# Changing a minibinder against a SiaC family protein

The target is a bacterial SiaC family regulatory phosphoprotein domain-containing protein.

Target sequence: MESYYLEATPKTPKLDFNPDAETFLISGRSIPENSIEFYKPLLDWLDKYVSNPLDSTIFEIKLEYFNTSSSKCLVEIFRKLEKIHENGSKVSVEWYFDEEDEDMEESGEDFKEIIKIPFNMKEIKED

Starting binder sequence: MTPEEVLKEVKKTAREFSAADEKAERENTPETQLRSIKTFLKLVKLKDQYEEALEELAKAASGNQ

The predicted pose of the binder on its target:
């Protein structure tokens, strides 16, 4: 399956999706002007990936900030990952947050309460 | 909670989210964005609870011959 890669900008995250490398990563800041437009290509890519996924998928979220419209797109992304689980393949989300970032930690816990696949909180300790 | 009680909370939370989202769009501060995100995720959770309550009701109805 083809990979999907997008470089980060100050307002949009890096998207690094390469099944051959077992990489599924969203990192950076997500405050796009139009979140639906920004995330649509990834959602389309995920629809294809979900139909024939790896035996095990580990999805990493390394966001330092995101807005409300991005949170709506993240829910859609996570709902697609739930279909992998429903179809019998292993899938999990790893939610990274800086040790001192209580807001990102709280947001991850809120997602964890609604997402029906393993959702692992990963604290990033400062050196 | 009954499905009716959950739906009442869904509608209340939808209004809270709408207000928080409008404020976040207008002011666009980390604080207003966080408030909006939290109310949005609460709304998602309540909608899931409502759908689950309807599923349970439908199961009871179909098991009733």
């Amino acid at each position: 399956m083809e990979s999907y890669y997008l470089e980060a900008t100050p307002k949009t995250p890096k998207l690094d999706f390469n099944p051959d490398a077992e990489t599924f990563l969203i990192s950076g800041r997500s405050i796009p002007e139009n979140s639906i437009e920004f995330y649509k290509p990834l959602l389309d890519w995920l629809d294809k990936y979900v139909s024939n996924p790896l035996d095990s998928t580990i999805f990493e979220i390394k966001l330092e900030y995101f807005n409300t419209s991005s949170s709506k797109c993240l829910v859609e992304i996570f709902r697609k990952l739930e279909k992998i689980h429903e179809n019998g393949s292993k899938v999990s989300v790893e939610w990274y947050f800086d040790e001192e970032d209580e807001d990102m930690e709280e947001s991850g816990e809120d997602f964890k309460e609604i997402i029906k696949i393993p959702f692992n909180m990963k604290e990033i300790k400062e050196d | 909670m009954t499905p009716e009680e959950v739906l009442k909370e869904v509608k209340k939370t939808a209004r809270e989210f709408s207000a928080a989202d409008e404020k976040a769009e207008r002011e666009n501060t980390p604080e207003t964005q966080l408030r909006s995100i939290k109310t949005f995720l609460k709304l998602v959770k309540l909608k899931d609870q409502y759908e689950e309550a309807l599923e349970e009701l439908a199961k009871a109805a179909s098991g009733n011959q």

Every structure and outcome here is a computed prediction, not a laboratory measurement.

1. The first candidate changes the binder from T to I at position 29, in a loop, and F to I at position 40, in helix 2. The parent, meaning the best design so far, is the starting binder, which has no reliable placement on the target and so no assignable contacts. Where does the candidate land relative to it? Below it in predicted binding. Its placement is also uncertain, so contacts offer no explanation, and the starting binder stays.

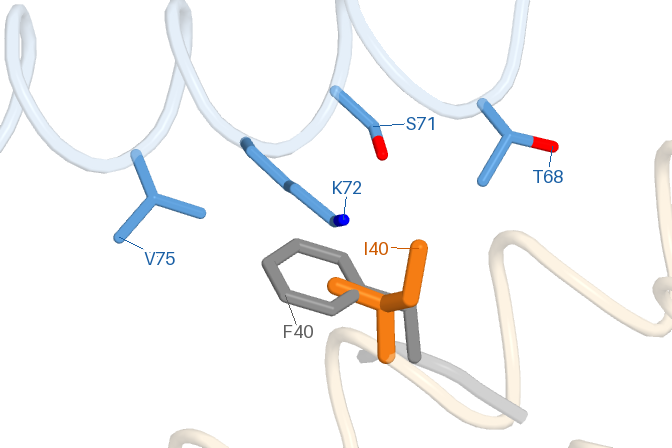
F to I at position 40 near the target's T68, S71, K72 and V75, with the old side chain gray, the new one orange and target residues blue. Throughout, dashed lines are the polar contacts of just the one model drawn; the discussion ignores those that don't recur across predictions.

2. Is S to E at position 36, a helix 2 residue with no known partner, expected to enhance or reduce affinity? It is expected to reduce it. Glutamate adds length and a negative charge, but the binder still has no trustworthy position, so neither property can be blamed. The change is dropped.

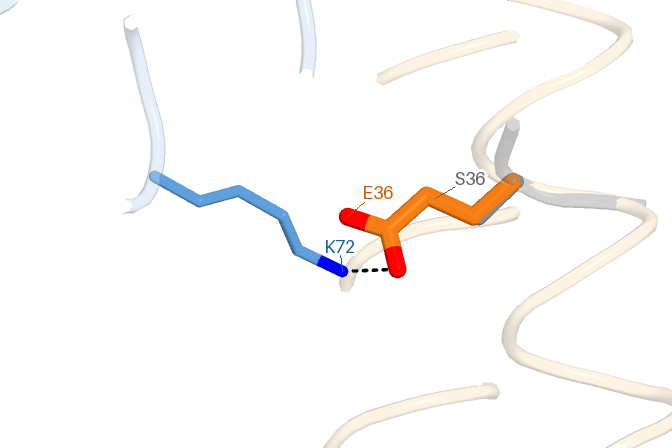
S to E at position 36 near the target's K72, with the old binder laid onto the new pose.

3. Next come Q to K at position 33 and L to F at position 34, neighbors in helix 2 whose contacts are undefined. In which direction does binding move? Downward, by prediction. The added positive charge and aromatic ring leave the docking unresolved, and their effects cannot be separated. Neither is kept.

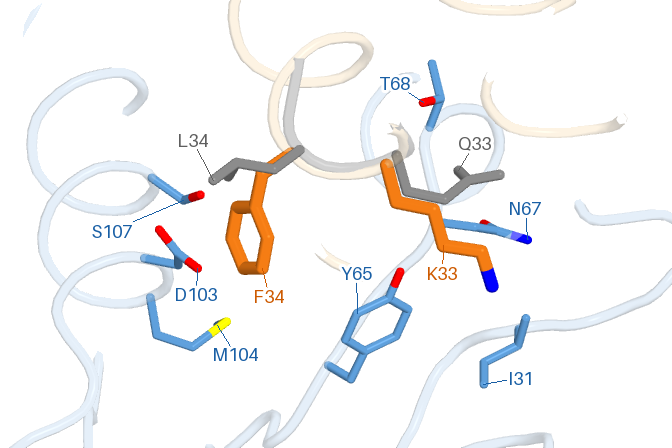
Q to K at position 33 and L to F at position 34, with target residues including Y65, N67, T68 and D103.

4. What happens to binding with F to W at position 17, a helix 1 residue with no established contacts? It is predicted to go down. Tryptophan offers a larger aromatic surface, but no dependable complex emerges to show why it fares worse. F17 stays.

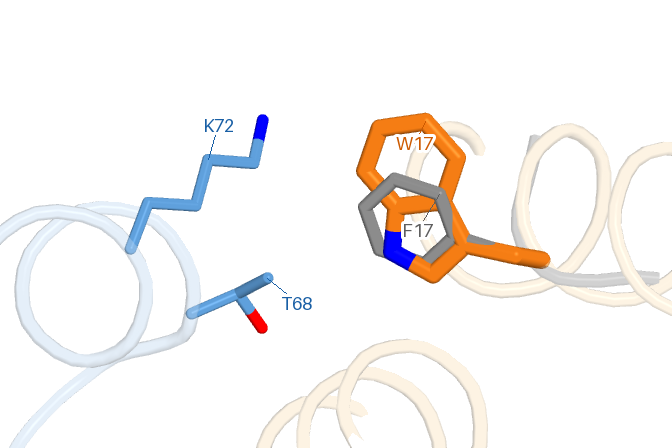
F to W at position 17 near the target's T68 and K72.

5. Would S to L at position 36, where the serine's partners remain unknown, be a gain or a loss? A predicted loss. A larger hydrophobic side chain fails to improve on serine, just as a larger charged one did. The placement is still too uncertain to say why, and serine is retained.

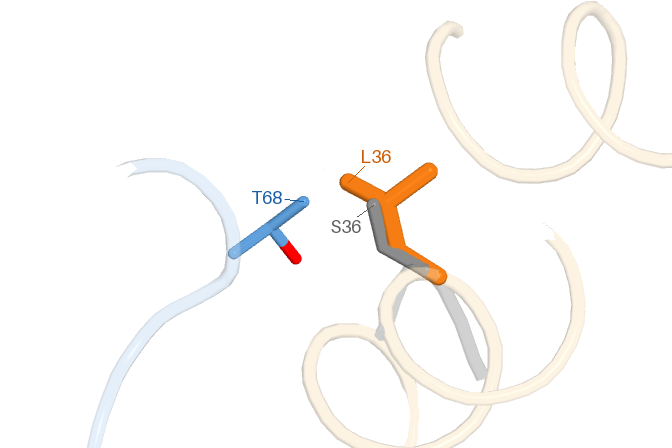
S to L at position 36 near the target's T68.

6. This candidate pairs D to Y at position 21, in helix 1, with S to T at position 36. Neither old residue has a reliable contact. Where does it land against the parent? Below it, as modelled. It trades a charge for a ring and adds a methyl group, without settling on the target or revealing a cause. Both changes are discarded.

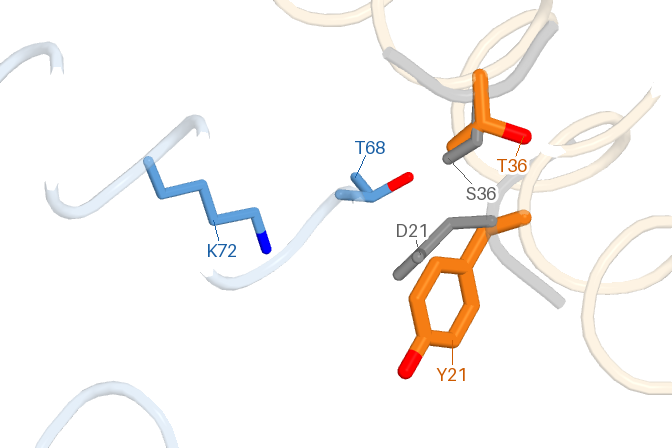
S to T at position 36 and D to Y at position 21, near the target's T68 and K72.

7. Should Q to P at position 33, where the glutamine has no defined partner, enhance or reduce affinity? The expectation is a reduction. Proline removes the side-chain amide and a backbone hydrogen-bond donor, and it can strain a helix. With the docking still unclear, these are only possibilities. Q33 stays.

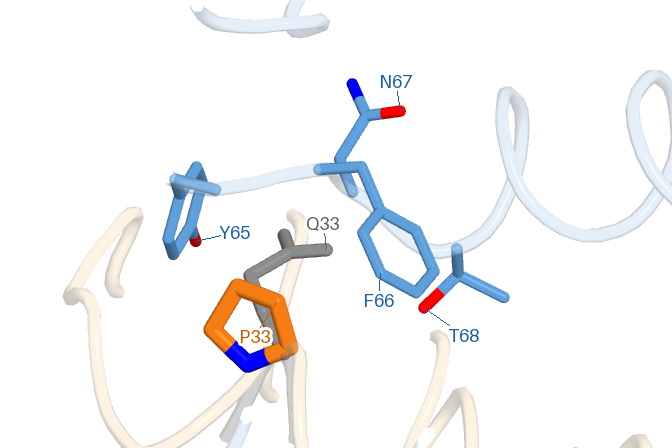
Q to P at position 33 near the target's Y65, F66, N67 and T68.

8. Now take P to A at position 3, in helix 1, and D to N at position 48, in helix 2, neither with assignable contacts in the parent. Which way does binding move? Upward in the prediction, and this candidate becomes the parent. The binder now has a credible pose, in which N48 hydrogen-bonds to the target's R79 and to the backbone of its I114, while A3 makes no consistent contact. An amide can both donate and accept hydrogen bonds, which may suit this pair of partners, although the two changes are not tested apart.

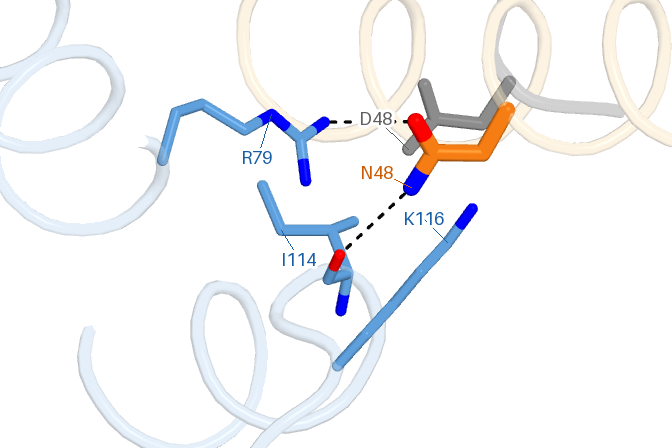
D to N at position 48 near the target's R79, I114 and K116.

9. The binder's F40 rests against the target's S71, K72 and V75, while its N64, at the far end of helix 2, has no lasting contact. What happens with F to H at position 40 and N to L at position 64? Predicted binding rises sharply, and both are carried forward. H40 still lies against S71 and K72 and adds a hydrogen bond to S71. L64 stays clear of the target, and the binder's K38 stops packing against the target's E106. A ring that also satisfies a hydroxyl is the likeliest explanation, though L64 could contribute indirectly.

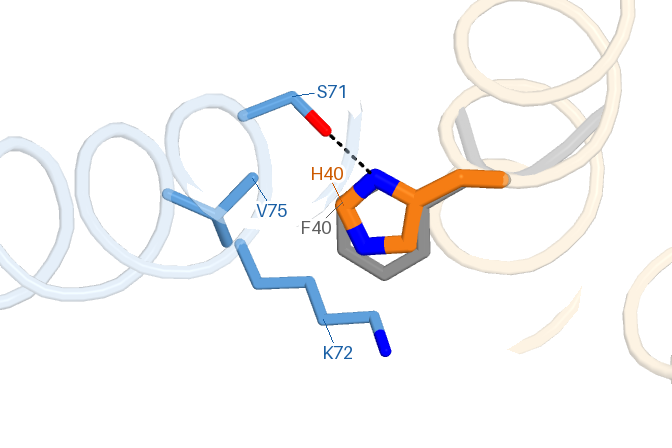
F to H at position 40 near the target's S71, K72 and V75.

10. In helix 2, the binder's L41 sits against the target's D110 and F111. Would L to I at position 41 be a gain or a loss? A computed loss, so leucine stays. I41 keeps both partners and even reaches the target's I114, so touching more residues is no guarantee of improvement. Isoleucine branches closer to the backbone, which may fit this site or the helix less well.

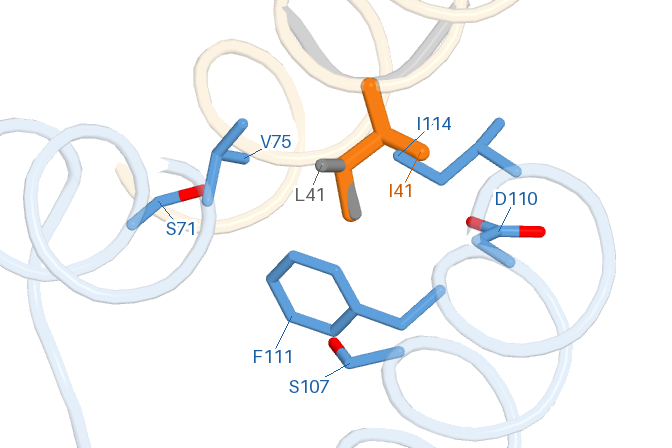
L to I at position 41, with target residues including D110, F111 and I114.

11. The binder's I37, also in helix 2, nestles against the target's F66, N67, T68 and S71. Where does I to Q at position 37 land relative to the parent? Far below it in predicted binding, and the change is rejected. The binder no longer docks convincingly. Isoleucine probably serves as a compact hydrophobic anchor that a flexible, polar side chain cannot replace.

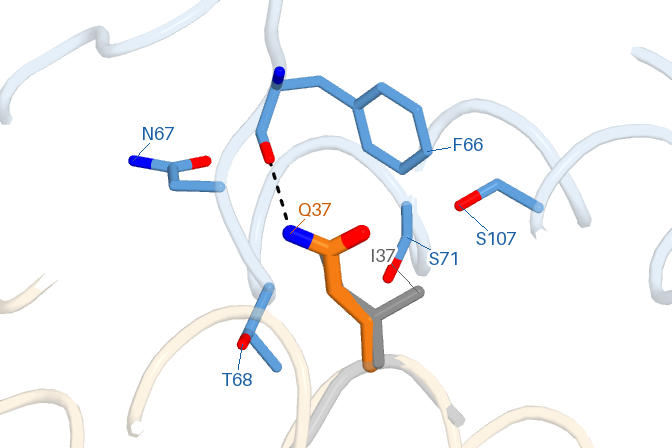
I to Q at position 37, with target residues including F66, N67, T68 and S71.

12. The binder's A19, in helix 1, has no regular contact, while K45, in helix 2, forms a salt bridge with the target's E113 and leans on its I114. Are A to V at position 19 and K to Y at position 45 expected to enhance or reduce affinity? They are expected to enhance it, and this becomes the parent. Y45 gives up the salt bridge but keeps I114, and V19 remains off the interface. A broad ring may cover I114 better than lysine does, but an indirect effect of V19 cannot be excluded.

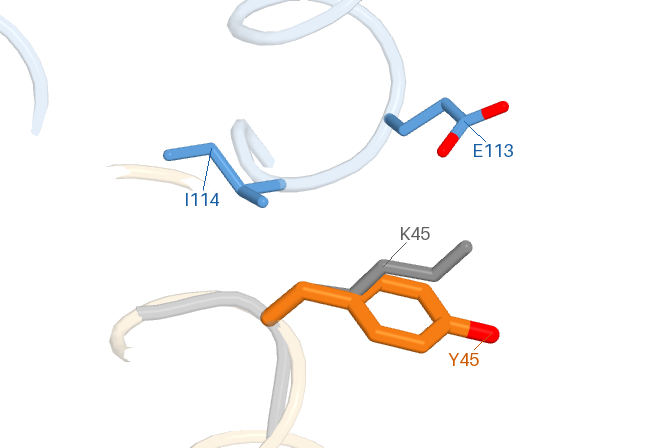
K to Y at position 45 near the target's E113 and I114.

13. The binder's Q33 touches the target's N67 and hydrogen-bonds to both the side chain and backbone of T68, while N48 bonds to the target's R79 and I114 backbone. Which way does binding go with Q to L at position 33 and N to H at position 48? Steeply downward, by prediction, so neither is kept. No reliable pose survives. Leucine's side chain cannot hydrogen-bond and histidine presents its polar atoms differently, so either end of the interface, or both, may be loosened.

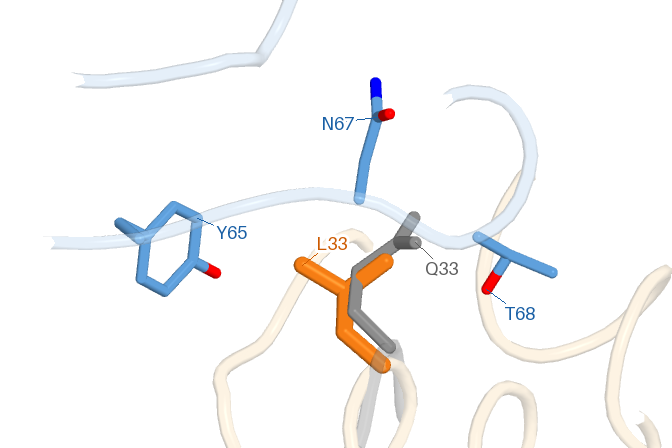
Q to L at position 33 near the target's Y65, N67 and T68.

14. What happens with E to D at position 52, a helix 2 residue that has no persistent contact with the target? Predicted binding stays about where it is, and the parent is retained. D52 only grazes the target's K116. Shortening the side chain while keeping its charge probably matters little at this edge of the interface.

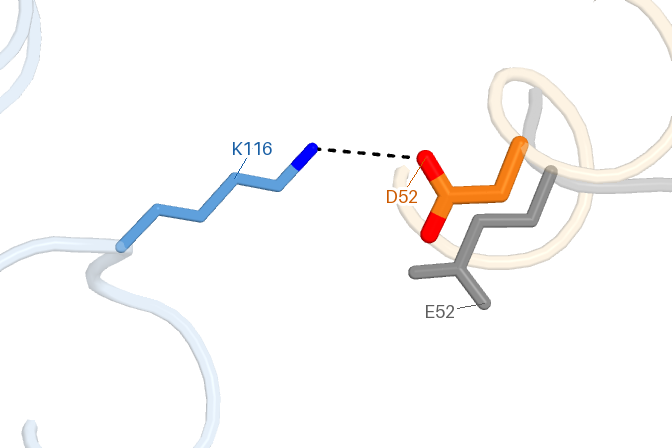
E to D at position 52 near the target's K116.

15. In helix 2, the binder's K38 forms a salt bridge with the target's E106, and L41 lies against the target's D110 and F111. Would K to G at position 38 with L to A at position 41 be a gain or a loss? A large predicted loss, and the pair is dropped. The placement becomes unreliable. Removing a charge pair and much of a hydrophobic contact together plausibly empties the middle of the interface, though each one's share is unknown.

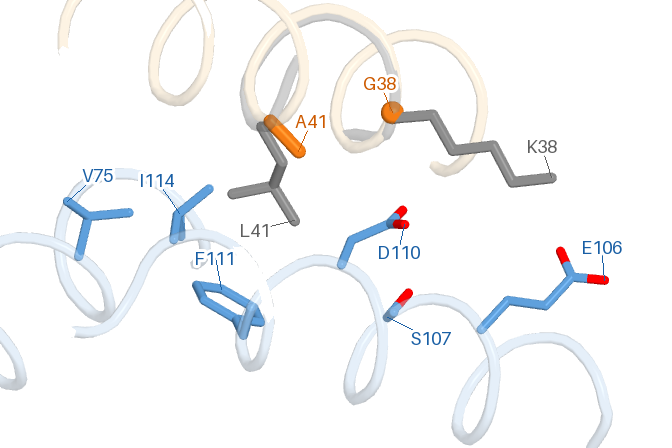
L to A at position 41 and K to G at position 38 near the target's E106, D110 and F111, with the candidate laid onto the parent's pose.

16. Consider Q to H at position 33 and K to R at position 38, where the old residues hydrogen-bond to the target's T68 and pair with its E106, respectively. Where does this candidate land? Far below the parent in modelled binding, so it is set aside. Although polarity and positive charge are preserved, the docking turns uncertain. Exact reach and geometry may matter at one or both positions.

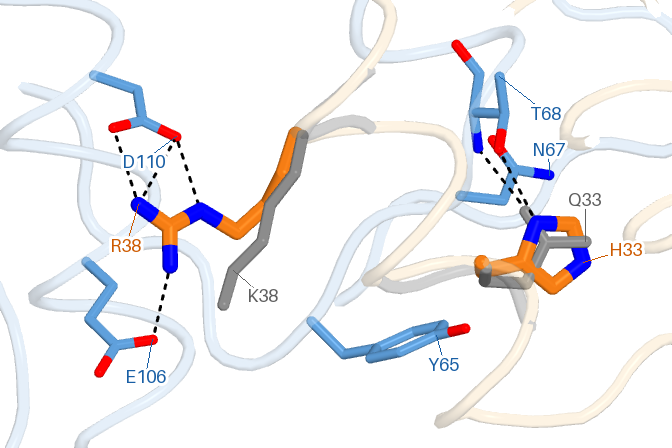
Q to H at position 33 and K to R at position 38, with target residues including N67, T68, E106 and D110.

17. The binder's S36 presses against the target's T68 and hydrogen-bonds to it. Is S to G at position 36 expected to enhance or reduce affinity? It is expected to enhance it, and glycine joins the parent. G36 only brushes T68, but the binder's Q33 gains a backbone hydrogen bond to T68, and H40 now meets the target's V75. Removing the side chain may let the helix settle closer. That would fit the poorer results with E, L and T here, although those come from unreliably placed binders and T had a companion change.

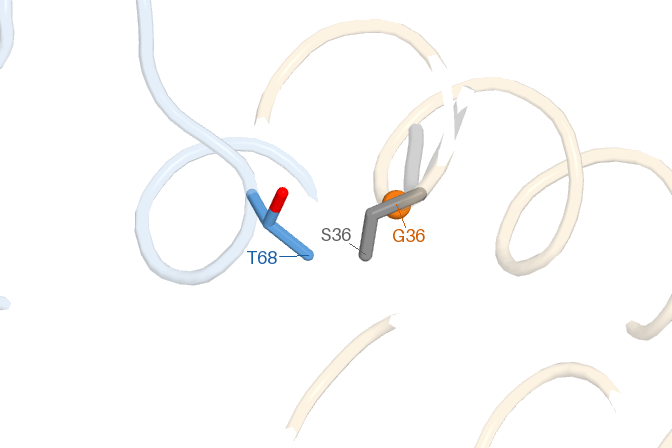
S to G at position 36 near the target's T68.

18. In helix 2, the binder's L34 contacts the target's D103, and L41 contacts its D110 and F111. In which direction do L to I at position 34 and L to V at position 41 move binding? Downward, as computed, so both leucines stay. All those partners remain, and V41 adds the target's I114, so the contacts alone do not explain the decline. As with isoleucine at 41, branching near the backbone may be unfavorable, though either change could be responsible.

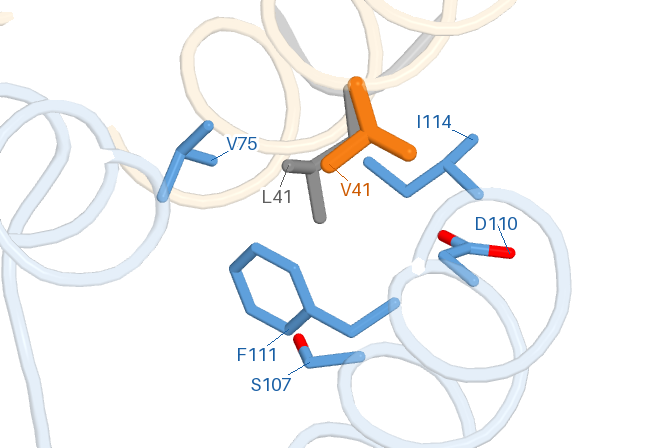
L to V at position 41, with target residues including D110, F111 and I114.

19. The binder's L41 meets the target's D110 and F111, and Y45 covers the target's I114. What happens with L to Y at position 41 and Y to F at position 45? Predicted binding falls sharply, and the parent stands. The binder takes a different pose, in which neither new residue holds a contact. Tyrosine may be too bulky for a site that suits leucine, but the lost hydroxyl at 45 could also matter.

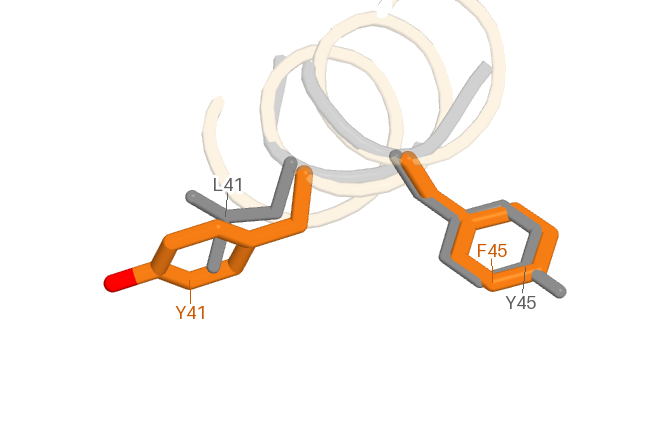
L to Y at position 41 and Y to F at position 45, with the old binder laid onto the new pose and no target residue close enough to draw.

The best design overall is candidate 17, with a confidently modelled interface and far better predicted binding than the start. It carries A3, V19, G36, H40, Y45, N48 and L64.

Final binder sequence: MTAEEVLKEVKKTAREFSVADEKAERENTPETQLRGIKTHLKLVYLKNQYEEALEELAKAASGLQ

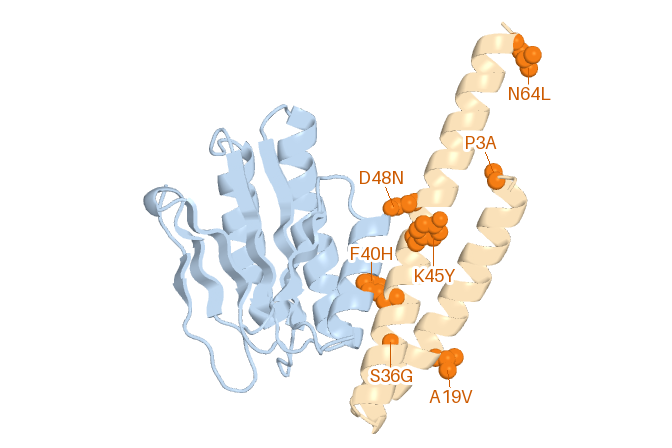
The whole final complex, with the target pale blue, the binder pale orange and side chains that differ from the start as orange spheres.

The predictions favor a binder that lays helix 2 across this target with closely fitted side chains at the center. These are isoleucine at 37 against the target's F66, N67, T68 and S71, leucine at 41 against its D110 and F111, and histidine at 40, bonding to its S71 and packing on K72 and V75. Beside the target's T68, position 36 does best with no side chain.

Amides appear to secure the two ends: the binder's Q33 at the target's T68, and N48 at the target's R79 and I114 backbone. The binder's V44 and Y45 cover the target's I114, and L34 rests on its D103. Complementary charges flank this core, with the binder's K38 pairing with the target's E106 and D110. From helix 1, D21 pairs with the target's K72, and F17 packs on its T68 and K72.

The predictions disfavor a polar glutamine at 37, added bulk at 36, and every replacement tried at 33, 38 and 41, though most of those replacements come in pairs. They reward fit more than the number of residues touched, and a hydrogen bond or salt bridge can be worth giving up.